An arginine in a loop near the amino terminus marks the binding site on the target, an archaeal DUF531 domain-containing protein. The rest of the site combines helices, strands and loops, and the binder is a helical miniprotein of 94 residues.

The target sequence is: MRGRITIALYNSYDPNKFREPHRRVIARTGDLAMAFGMNLALLGFPIPEDVKTPVEIAEWVAGTTSIGSHGDYFVELAEKGRFNKFPYPSKGFPPQLGEPILTTSKPDEKKRASVNDVAEMVKSGKSILLVFGIGPNGVPKDVAAIPKYHMDVTNGGGFSLETCTALGAVCGALSSKLDQ

The starting binder is: MSEQEKLELKLLKELEKEAIEVALEYMKEKKKGNDKKAEKIMKEFISKHSLLFMQKTDEEVKKIFDEQVEEAPEEDREDVKEALEDFRKYIFGN

All structures and effects described here are predictions from a structural model, plausible but unmeasured. Each variant is built on and compared with the reference, the best design so far.

When Ser50Thr is introduced into the binder's second helix, the predicted complex is about as tight as before. Serine hydrogen-bonds to the target's Asn84 and Phe83 backbone. Threonine gives up these bonds but adds packing against target Pro54, which may compensate. Serine is retained.

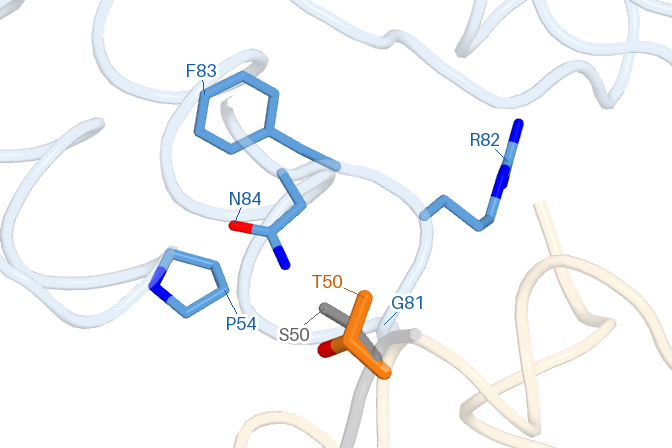
Ser50Thr, with the old side chain in gray, the new in orange, and target residues including Pro54, Phe83 and Asn84 in blue. Here and below, any dashes link polar atoms that lie close in one sampled model; only those that persist from model to model count as bonds in the text.

The expectation is that Leu7Val, in the first helix, leaves binding essentially unchanged. Leucine rests against target Gln96, whereas the shorter valine has no lasting partner, so that contact seems dispensable. The reference stands.

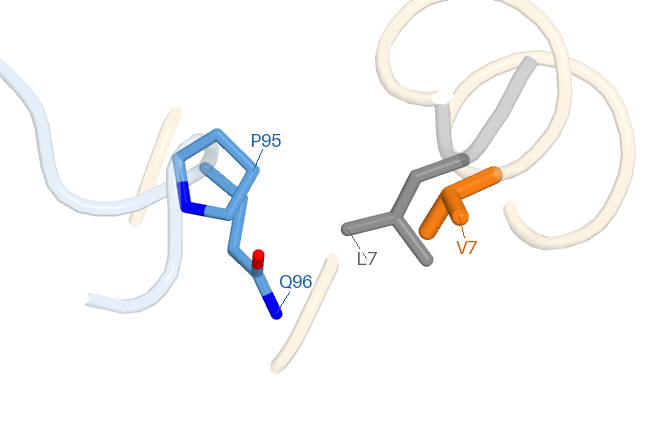
Leu7Val beside target Pro95 and Gln96.

Ser47Trp, in the second helix, is evaluated next, and the prediction is neutral. The indole spreads over target Thr53, Pro54 and Val55 but forfeits serine's hydrogen bond to the Val55 backbone. This apparently even trade is not adopted.

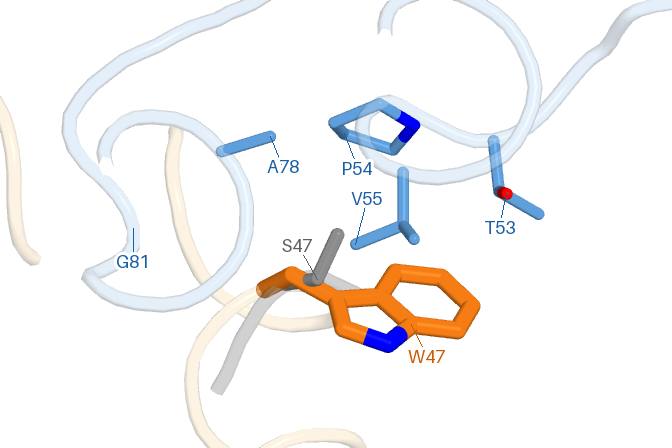
Ser47Trp with target Thr53, Pro54 and Val55.

The binder with Thr57Trp is predicted to fall far short of the reference. Threonine, in the loop after the second helix, lies against target Met1, while the variant has no reliable placement on the target. The loop may lack room for so large a ring.

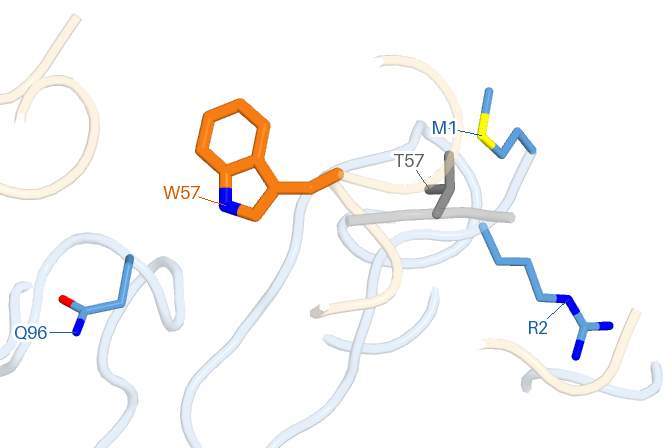
Thr57Trp laid onto the earlier design's pose, near target Met1, Arg2 and Gln96.

With Gln4Asn/Ser47Arg, the modelled complex is much weaker. The original residues touch target Pro95 and Val55, respectively, but the variant cannot be positioned with confidence, and neither mutation can be singled out. Bulk alone at position 47 is an unlikely cause, since tryptophan is tolerated.

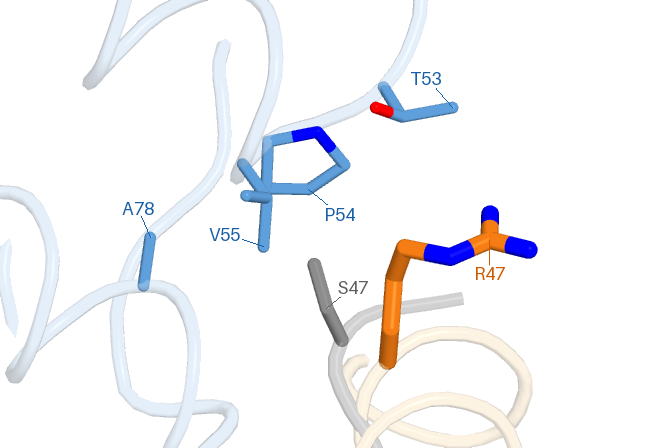
Ser47Arg with target Thr53, Pro54, Val55 and Ala78.

Gln4Ser/Ser50Asn is expected to strengthen binding. Ser4 still meets target Pro95. Asn50 loses the bond to the target's Phe83 backbone, but keeps the one to Asn84 and now packs against that residue too. The longer amide may fit better, although its effect is not isolated. This variant becomes the reference.

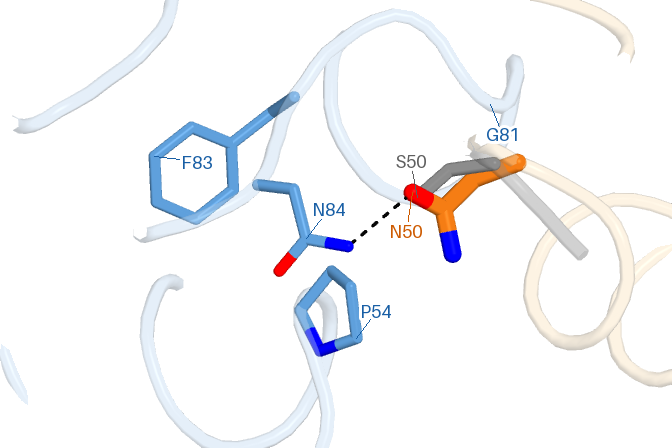
Ser50Asn among target Gly81, Phe83 and Asn84.

For Ser47Gln, the computed verdict is neutral. Ser47 now only grazes the target, whereas glutamine reaches far enough to hydrogen-bond to its Thr53 and Val55 backbone. Binder Asn50 gains a bond to the target's Phe83 backbone, but binder Leu51 loses contact with target Asn84, perhaps offsetting the gains. The reference is unchanged.

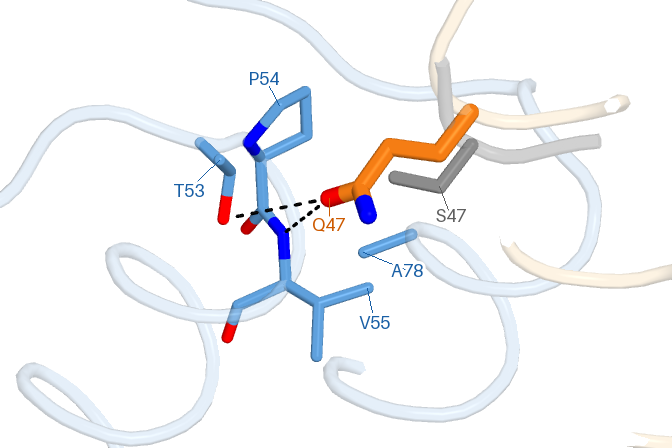
Ser47Gln facing target Thr53, Pro54 and Val55.

The binder with Ser47Gln/Tyr90Phe/Gly93Asn is predicted to outbind the reference. Gln47 makes the bonds just described. In the fourth helix, Phe90 sheds tyrosine's hydrogen bond to target Glu79 while still lying against Glu79 and Lys80, and the binder's Asn93 preserves glycine's backbone bond to Lys80. Because Ser47Gln alone is neutral, the gain presumably needs at least one of the other mutations. All three are carried forward.

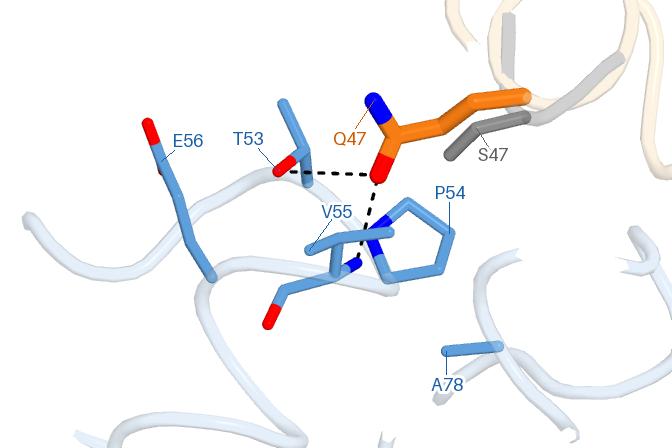
Ser47Gln with target Thr53, Pro54, Val55 and Glu56.

When Gln47Glu/Glu82Lys is introduced, the predicted complex is weaker. Glu47 reproduces glutamine's contacts, and binder position 82, in the fourth helix, has no steady partner either way. The contacts do not explain the loss, though altered charge might, and the pair is dropped.

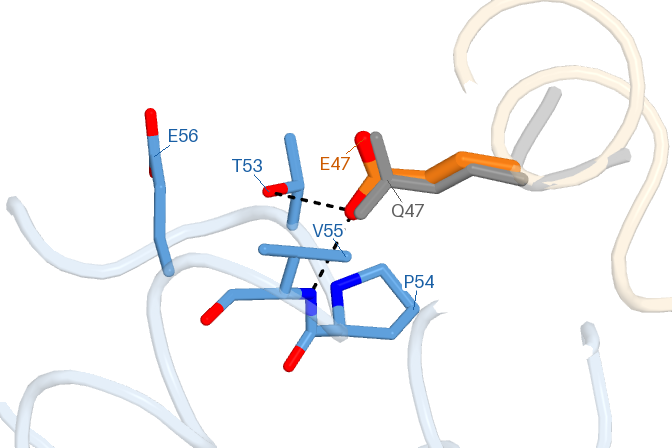
Gln47Glu near target Thr53, Val55 and Glu56.

Leu51Tyr/Met54His/Asn94Met is expected to weaken binding severely. In the reference, binder Leu51 leans on target Phe86, Met54 nestles among target Asn39, Arg82, Phe83 and Leu97, and the terminal Asn94 makes only glancing contact. No dependable pose emerges for the variant. Rigid, more polar rings may suit these surfaces less than flexible nonpolar chains, but the mutations are not tested separately.

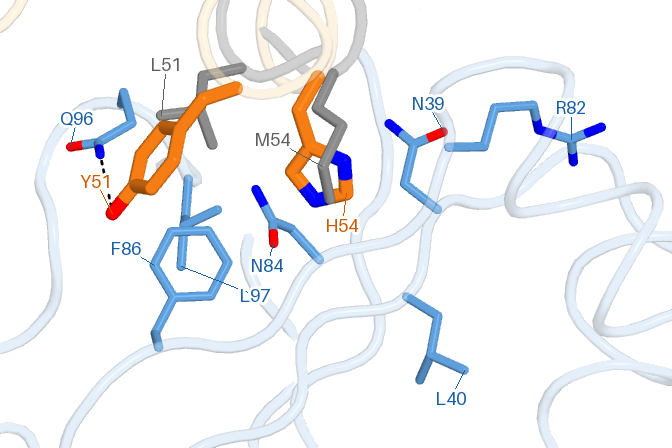
Met54His and Leu51Tyr with target Asn39, Arg82, Phe86 and Leu97.

On evaluation, Ile46Trp/Gln47Ile/Asn50Met/Ile91Tyr receives a strongly unfavorable prediction. Trp46 scarcely engages target Lys80, against which isoleucine packs, and the nonpolar side chains at 47 and 50 abandon their predecessors' hydrogen bonds. Binder Met54 also loses target Arg82 and Phe83. New contacts, including that of Tyr91 with target Arg4, apparently cannot repay these losses.

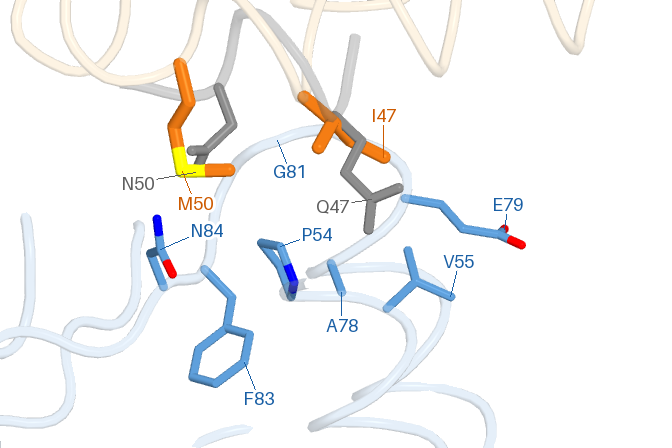
Asn50Met and Gln47Ile with target Pro54, Val55, Phe83 and Asn84.

The binder with Phe92Gln, in the fourth helix, is computed to underperform the reference by a wide margin. Phenylalanine packs against target Arg4, and glutamine holds no stable contact. An aromatic face suits arginine's flat, charged group, so losing that pairing probably accounts for the decline.

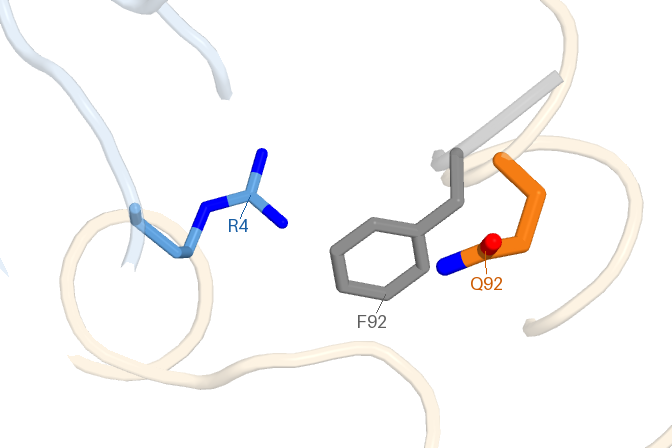
Phe92Gln beside target Arg4.

With Glu18Asp, the modelled complex is tighter. The mutation shortens an acidic side chain in the first helix, and neither form steadily touches the target, so the contacts offer no explanation. Asp18 joins the reference.

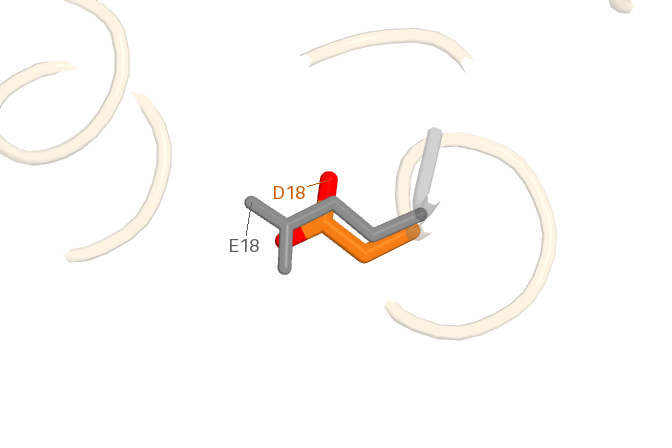
Glu18Asp, with no target residue close enough to draw.

The expectation for Glu16Lys/Leu24Lys/Gln47Ser/Asn50Ser is much weaker binding. Binder positions 16 and 24 lie outside the interface. Ser47 loses the hydrogen bonds to target Thr53 and Val55, while Ser50 keeps the bond to target Asn84 but not those to the Gly81 and Phe83 backbone. The serines may be too short to sustain this network, and the variant is set aside.

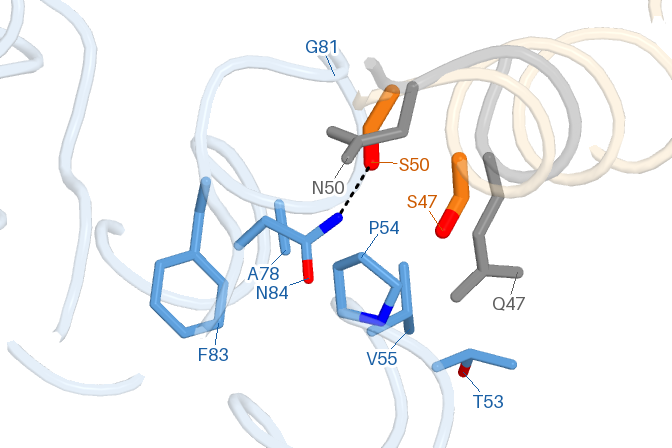
Asn50Ser and Gln47Ser with target Thr53, Val55, Gly81, Phe83 and Asn84.

For Leu15Phe/Glu16Lys/Leu24Lys/Lys56Tyr, the computed verdict is favorable. The first-helix positions make no steady target contact, and Tyr56, in the loop, retains lysine's backbone bond to target Arg4. Binder Met54 gains target Asn84 as binder Leu7 loses target Gln96, shifts that do not clearly explain the improvement. All four mutations are kept. Tolerance of the lysines here suggests that the serines caused the preceding loss.

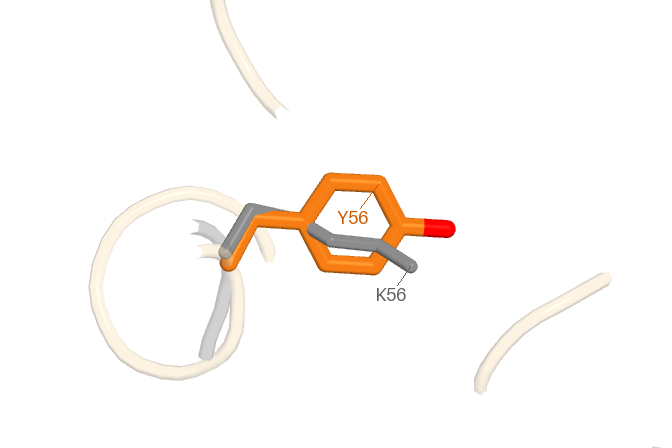
Lys56Tyr, with no target residue near enough to be shown.

This last variant is the best overall, and is predicted to bind far better than the starting design. Its sequence is: MSESEKLELKLLKEFKKDAIEVAKEYMKEKKKGNDKKAEKIMKEFIQKHNLLFMQYTDEEVKKIFDEQVEEAPEEDREDVKEALEDFRKFIFNN

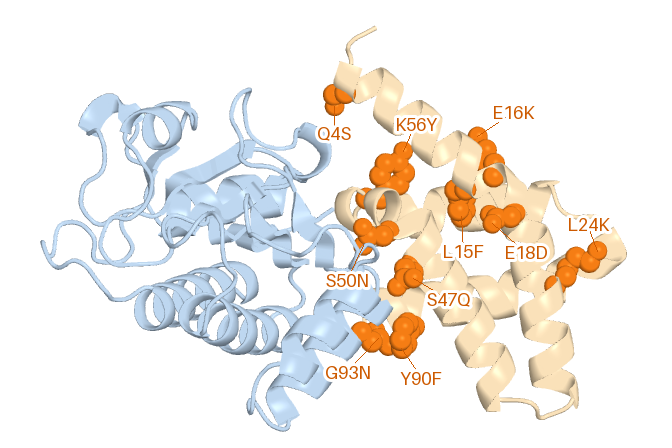
The final complex, with the target in pale blue, the binder in pale orange, and side chains that differ from the start as orange spheres.

The predictions favor a binder whose second helix combines polar reach with nonpolar packing. Neutral amides at 47 and 50 bond to the target's backbone at Val55, Gly81 and Phe83 and to its Asn84, although Gln47 brings no gain alone. Binder Ile46, Leu51 and Met54 cover target Lys80, Phe86 and the patch around Asn39, respectively, while binder Lys43 forms a salt bridge with target Glu79. In the fourth helix, the favored design presents aromatic rings, at 90 against target Glu79 and Lys80 and, on the most direct evidence, at 92 against target Arg4. The predictions argue against glutamine at 92 and tryptophan at 57. Less certainly, because the mutations come in groups, they also disfavor polar rings at 51 and 54, a charge at 47, and replacing both amides with short or nonpolar side chains.